# Tuning a minibinder against an Acetobacter Rha family regulator

The target is an Rha family transcriptional regulator from Acetobacter, possibly one domain of it: MSVACSIIDGLGGTRPAAKQFGLPPSTVQSWKKSGFIPVTRILLVEKITGIPREELRPDLFSRTTQETQG

The starting minibinder is: SNPPFSALAYMIEQMLEAKAAREVEDLRFYKRLIDEARRRGDERLLRRREREHERAVERFARAVPRAEREVPAEIAAQ

All structures and binding effects described here come from computation rather than experiment.

## The Leu60 loop and Arg41 of the target

The first variant changes the binder's lysine 31 to arginine. On helix 1, Lys31 rests against target loop residues Asp59 and Ser62. The substitution is expected to make little difference, so the starting design remains the parent, the design on which variants are built. Arginine keeps the positive charge but only grazes target Pro58, Asp59, Leu60 and Ser62.

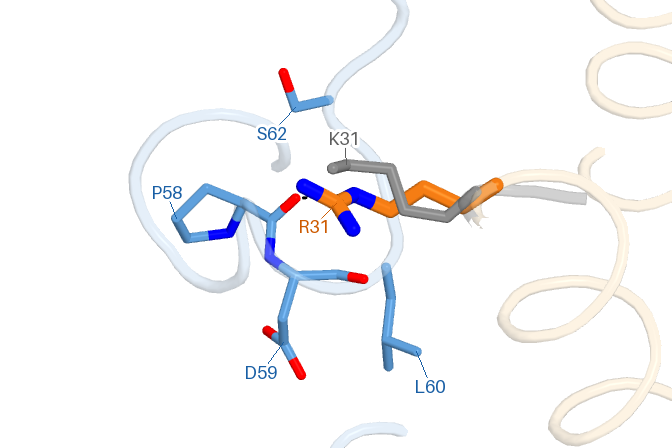
Lysine 31 to arginine, with the old side chain in gray, the new one in orange, and target Pro58, Asp59, Leu60 and Ser62 in blue. These views use one predicted model apiece and draw its polar contacts as dashes; the description keeps to bonds found in a majority of the models.

Next, glutamate 13 to phenylalanine is paired with phenylalanine 60 to histidine. Binder Glu13, on helix 1, forms a salt bridge with target Arg41, while binder Phe60, on helix 2, covers target Val39, Leu43 and Phe61. The pair is expected to hurt badly. The binder shifts, its Phe13 finds no stable partner, and its His60 retains only target Val39. Losing either the charge pair or the hydrophobic cover could be responsible.

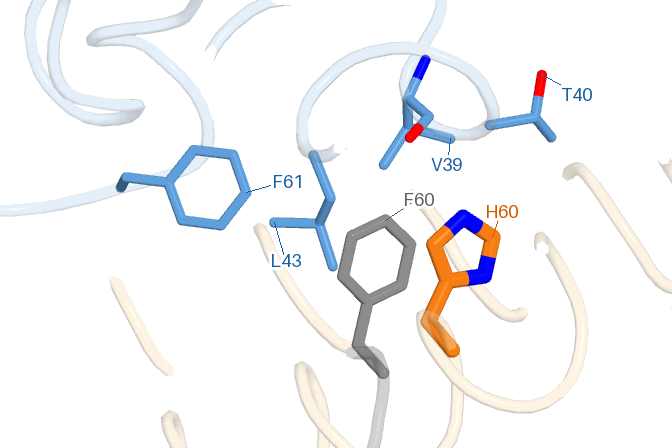
Phenylalanine 60 to histidine, with target Val39, Thr40, Leu43 and Phe61.

Glutamate 17 to alanine and valine 64 to phenylalanine alter one residue on each helix. Both originals lightly touch target Thr40, and Glu17 also brushes target Pro38. This variant is expected to hurt. Phe64 presses on target Thr40, but the binder moves and its Glu68 loses a second salt bridge to target Arg41, which may outweigh new contacts along the target's loop.

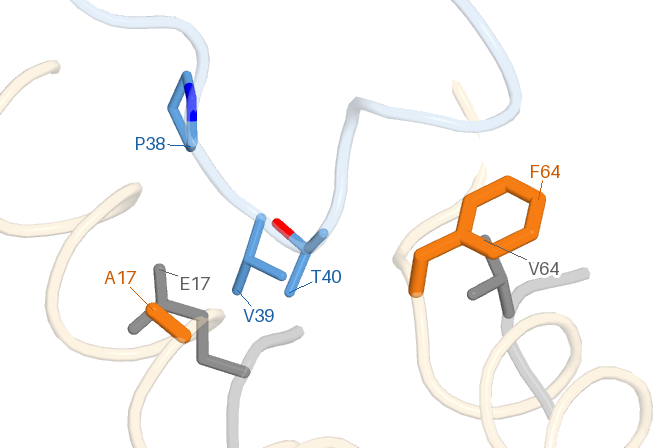
Glutamate 17 to alanine and valine 64 to phenylalanine, with target Pro38, Val39 and Thr40.

Glutamate 13 to methionine comes with leucine 27 to methionine, replacing a partner of target Arg41 and a helix 1 residue lying against target Leu60 and Phe61. Together they are expected to hurt severely. The binder cannot be placed reliably, so contacts cannot show which substitution matters more.

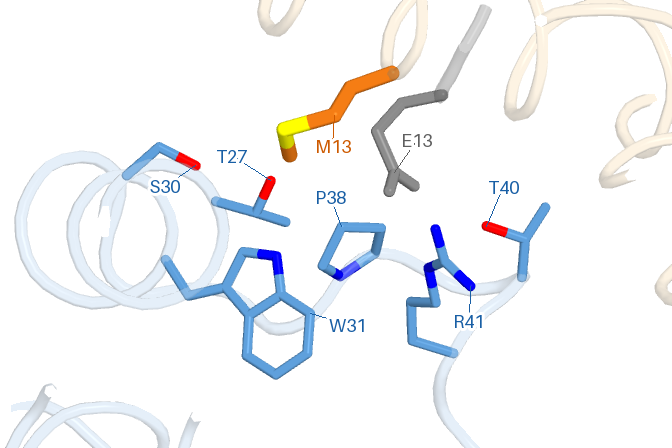
Glutamate 13 to methionine, with target residues including Thr27, Pro38 and Arg41.

Changing glutamate 13 to lysine, alone, reverses the charge facing target Arg41. It is expected to hurt greatly. No dependable binding arrangement emerges, plausibly because an attraction has become a repulsion.

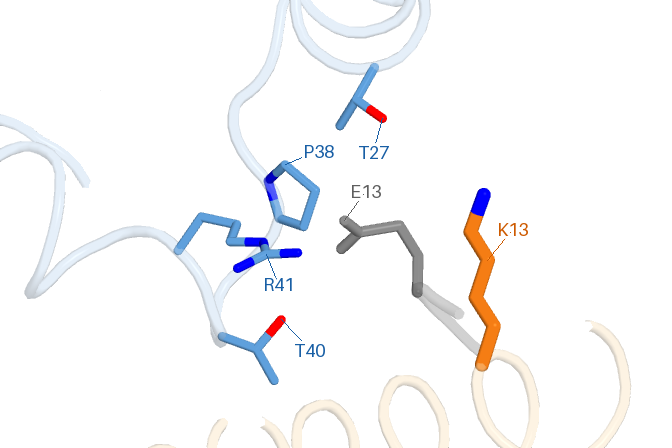
Glutamate 13 to lysine, overlaid on the parent's pose beside target Thr27, Pro38, Thr40 and Arg41.

Leucine 16 to tryptophan and glutamate 17 to glutamine change neighbors on helix 1. Leu16 sits against target Thr40, and Glu17 skims target Pro38 and Thr40. The combination is expected to hurt a great deal. The binder's position becomes uncertain; tryptophan may be too bulky here, but its effect is not isolated.

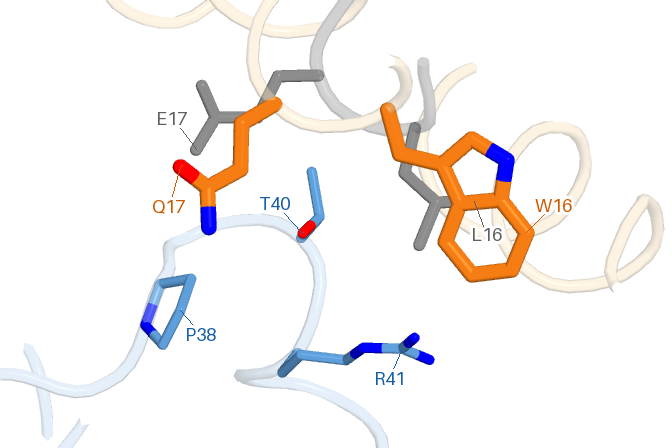
Leucine 16 to tryptophan and glutamate 17 to glutamine, with target Pro38, Thr40 and Arg41.

With glutamate 13 to tyrosine, an aromatic ring bearing a hydroxyl replaces the carboxylate that pairs with target Arg41. This is expected to hurt markedly. Tyr13 does lie against target Pro38 and Arg41, and even hydrogen bonds to the arginine, suggesting that a neutral hydrogen bond cannot stand in for the salt bridge.

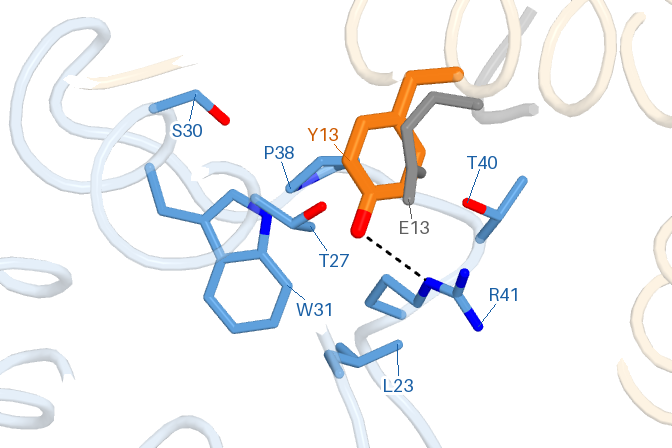
Glutamate 13 to tyrosine, with target residues including Thr27, Pro38 and Arg41.

## The target helix bearing Val39, Thr40 and Leu43

Phenylalanine 60 to tryptophan enlarges the binder's ring over target Val39, Leu43 and Phe61. The expected effect is neutral, and the parent keeps phenylalanine. Trp60 holds all three contacts and adds target Ile42. The patch apparently accepts either large aromatic group without rewarding the extra surface.

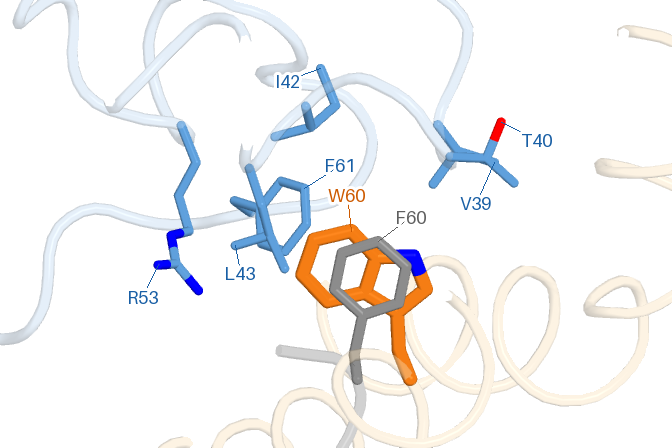
Phenylalanine 60 to tryptophan, with target residues including Val39, Ile42, Leu43 and Phe61.

Glutamate 13 to arginine and leucine 16 to glutamate replace the partners of target Arg41 and Thr40, respectively. They are expected to hurt heavily. Neither new side chain holds a lasting contact, and the binder repositions, with helix 2 making new contacts to target Thr40, Arg41 and Leu43. A glutamate one helical turn away does not seem to rescue the charge reversal.

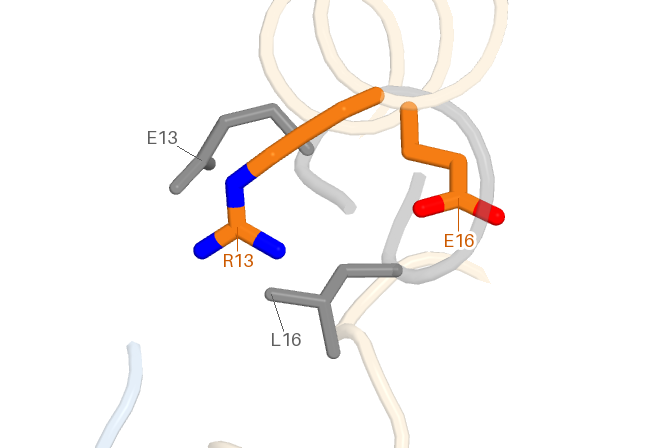
Glutamate 13 to arginine and leucine 16 to glutamate, with the parent overlaid on the variant's pose and no target residue near enough to draw.

## Around target Ser26 and along binder helix 1

Another variant combines alanine 9 to asparagine with glutamate 43 to lysine. Binder Ala9, on helix 1, just reaches target Ser26 and Thr27, while binder Glu43, on helix 2, has no regular contact with the target. The pair is expected to help, and both substitutions enter the new parent. Asn9 leans on target Pro24 and hydrogen bonds to target Ser26, as a methyl group cannot. Elsewhere, binder His53 gains target Arg63 and binder Leu16 leaves target Thr40. The new hydrogen bond is a plausible cause, but Lys43, though it has no steady partner, could contribute through charge.

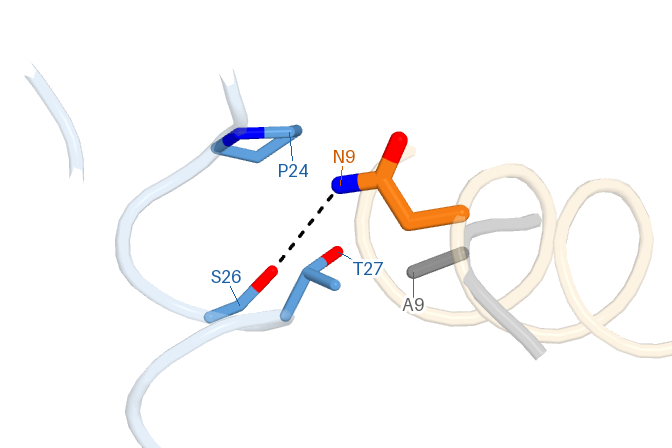
Alanine 9 to asparagine, with target Pro24, Ser26 and Thr27.

In this parent, valine 24 to leucine and isoleucine 34 to threonine alter helix 1 residues that contact target Val39 and Arg63, respectively. These substitutions are expected to hurt. Leu24 adds target Leu60, but Thr34 loses its hold and binder Glu13 slips off target Thr27. The lost packing may outweigh the gain, though neither substitution is tested alone.

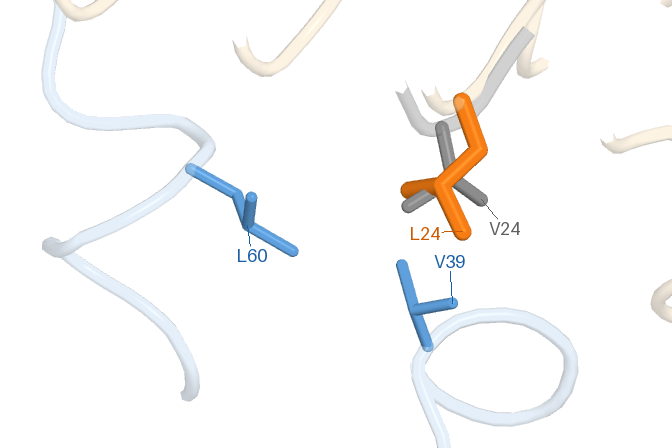
Valine 24 to leucine, with target Val39 and Leu60.

Glutamate 13 to serine is tried with valine 57 to isoleucine. Binder Glu13 now meets target Thr27 as well as Arg41, and binder Val57, on helix 2, touches target Phe61. The variant is expected to hurt sharply. Ile57 adds target Arg53, Ser13 contacts only target Pro38, and binder Asn9 comes off target Pro24. Given the earlier single substitutions at position 13, the missing salt bridge is the likeliest cause.

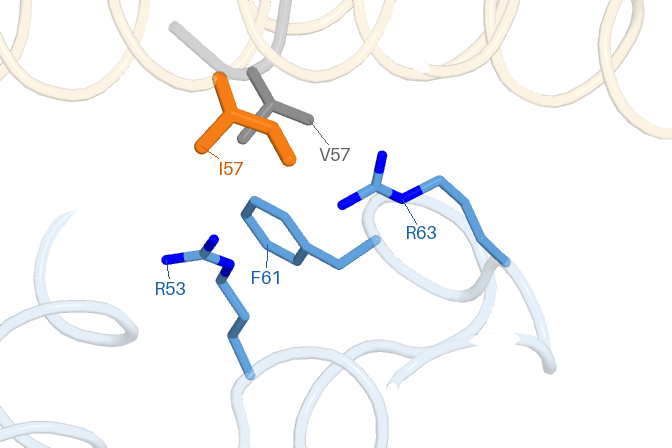
Valine 57 to isoleucine, with target Arg53, Phe61 and Arg63.

Glutamate 17 to proline changes a residue in only glancing contact with target Pro38 and Thr40. It is expected to hurt badly. Pro17 grazes target Val39, the binder shifts, and its Glu13 loses both target Thr27 and Arg41. Proline lacks the backbone amide hydrogen that a helix uses, so it probably distorts the turn that positions Glu13.

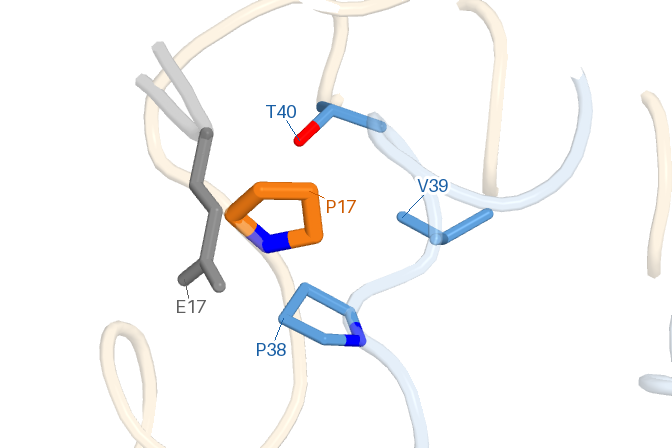
Glutamate 17 to proline, with target Pro38, Val39 and Thr40.

Farther along helix 1, arginine 38 to tyrosine replaces a side chain that brushes target Thr65. It is expected neither to help nor to hurt appreciably, and is not kept. Tyr38 settles against target Thr65 and Gln66, near the end of the chain, where flexibility may make packing worth little.

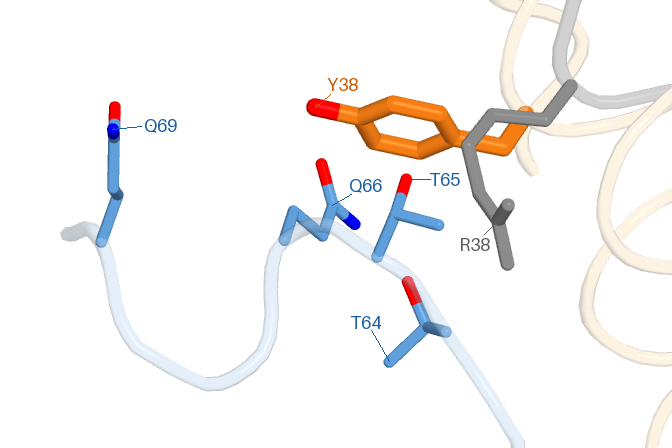
Arginine 38 to tyrosine, with target Thr64, Thr65, Gln66 and Gln69.

Glutamate 13 to tryptophan puts the largest side chain where the binder meets target Thr27 and Arg41. This is expected to hurt greatly. Trp13 lies against target Phe36 and Pro38 instead, and that nonpolar contact apparently fails to repay the lost charge pair.

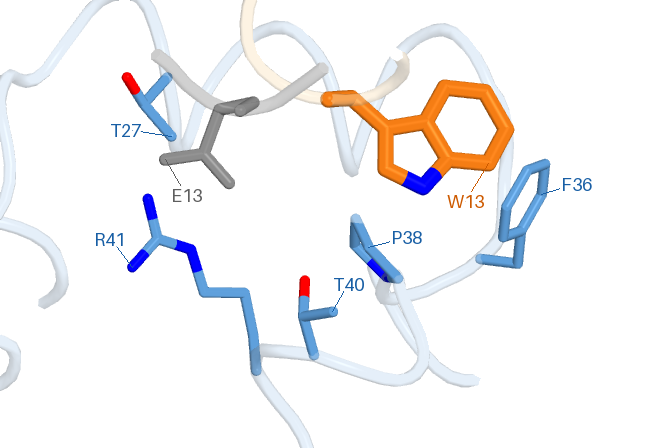
Glutamate 13 to tryptophan, with target Thr27, Phe36, Pro38, Thr40 and Arg41.

Glutamate 13 to valine offers the same two partners, target Thr27 and Arg41, a small branched side chain. It too is expected to hurt severely. Val13 makes no persistent contact. Binder Asn9 gains a hydrogen bond to target Thr27 and binder Leu16 returns to target Thr40, but these seem poor compensation for the salt bridge.

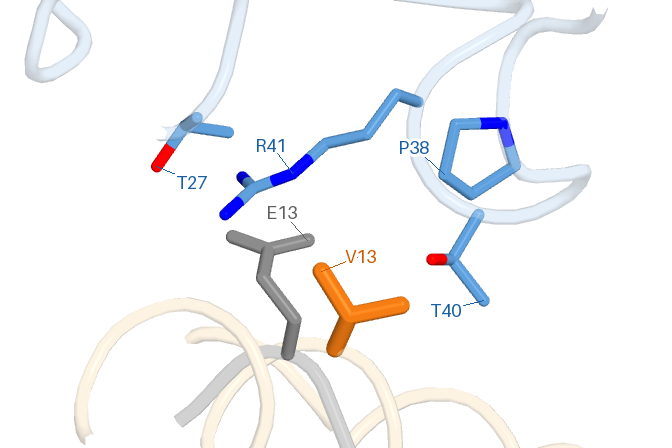
Glutamate 13 to valine, with target Thr27, Pro38, Thr40 and Arg41.

## The target-facing side of binder helix 2

Alanine 61 to leucine enlarges a binder residue that scarcely reaches target Leu43. The substitution is expected to hurt. Leu61 now sits against that leucine, binder Val24 and Lys31 gain target Leu60, and Lys31 hydrogen bonds to the backbone of target Pro58. Meanwhile, binder Ile34 and His53 lose target Arg63. The added bulk may be awkward to accommodate, but the contacts give no clear explanation.

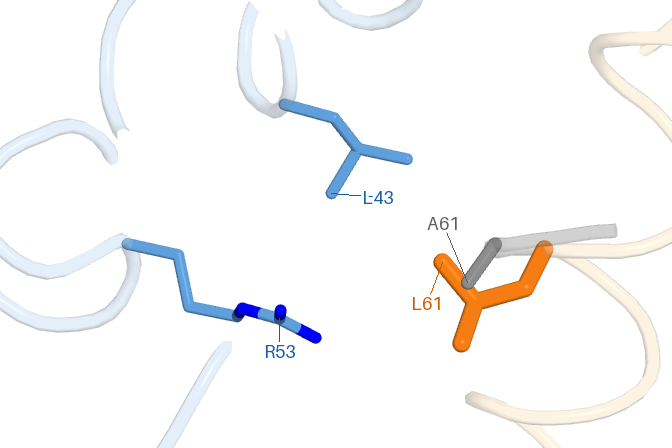
Alanine 61 to leucine, with target Leu43 and Arg53.

Glutamate 54 to glutamine removes a charge from a binder residue in faint contact with target Arg63. This is expected to help, and the variant becomes the parent. Gln54 has no stable target partner. The contacts gained and lost elsewhere match those of alanine 61 to leucine, which has the opposite outcome, so they cannot by themselves explain the benefit. An indirect effect of charge is possible.

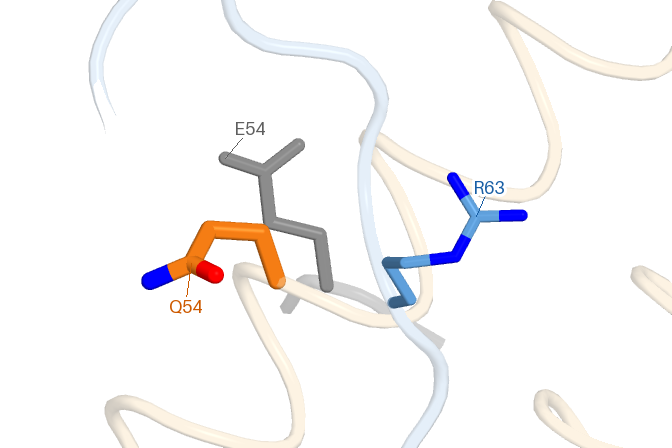
Glutamate 54 to glutamine, with target Arg63.

Arginine 44 to lysine is combined with histidine 53 to leucine. Binder Arg44 has no consistent target contact, whereas binder His53 hydrogen bonds to the backbone of target Leu60 and rests on target Phe61. The pair is expected to hurt heavily and is set aside. No reliable placement of the binder results. Leucine's side chain cannot make that hydrogen bond, so it is the likelier cause, although it is not tested separately.

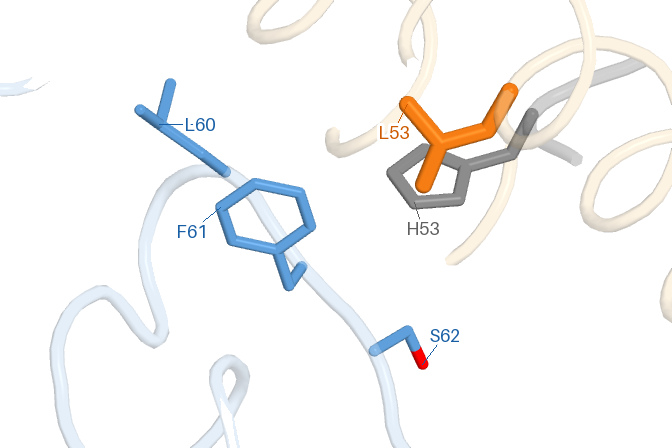
Histidine 53 to leucine, overlaid on the parent's pose beside target Leu60, Phe61 and Ser62.

## The whole interface

The best design carries alanine 9 to asparagine, glutamate 43 to lysine and glutamate 54 to glutamine. Together they are expected to help greatly relative to the starting design, and the interface is modelled with confidence.

Its sequence is: SNPPFSALNYMIEQMLEAKAAREVEDLRFYKRLIDEARRRGDKRLLRRREREHQRAVERFARAVPRAEREVPAEIAAQ

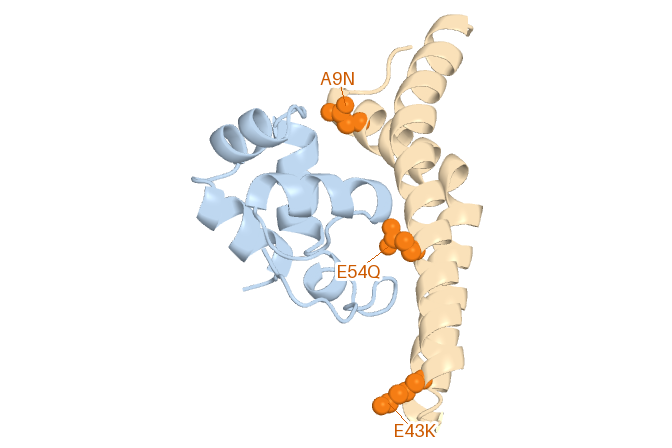
The final complex, with the target in pale blue, the binder in pale orange, and side chains that differ from the start as orange spheres.

Above all, the predictions favor glutamate at binder position 13, joining binder Glu68 in salt bridges to target Arg41. Every variant replacing it, whether with an aromatic, aliphatic, small polar or positive residue, is expected to hurt greatly. Nearby, a small hydrogen-bonding side chain such as binder Asn9 appears to suit target Ser26, though its benefit is seen only together with Lys43.

They also favor hydrophobic cover for target Val39, Leu43, Leu60 and Phe61, supplied by binder Val24, Leu27, Val57 and either phenylalanine or tryptophan at position 60. Polar contacts border this patch in the final model. Binder His53 and Lys31 hydrogen bond to the target loop's backbone, binder Arg38 bonds to target Ser62 and the Arg63 backbone, and binder Arg28 pairs with target Asp59 despite lying close to target Arg57. Neutral glutamine is preferred to glutamate at binder position 54.

The predictions argue against proline at binder position 17 and leucine at 61 and, less certainly because the substitutions come in pairs, against extra bulk at 16 or 64 and the loss of Ile34 or His53. On this target, they reward preserving the charge pairs and the helix that presents them more reliably than adding contact surface.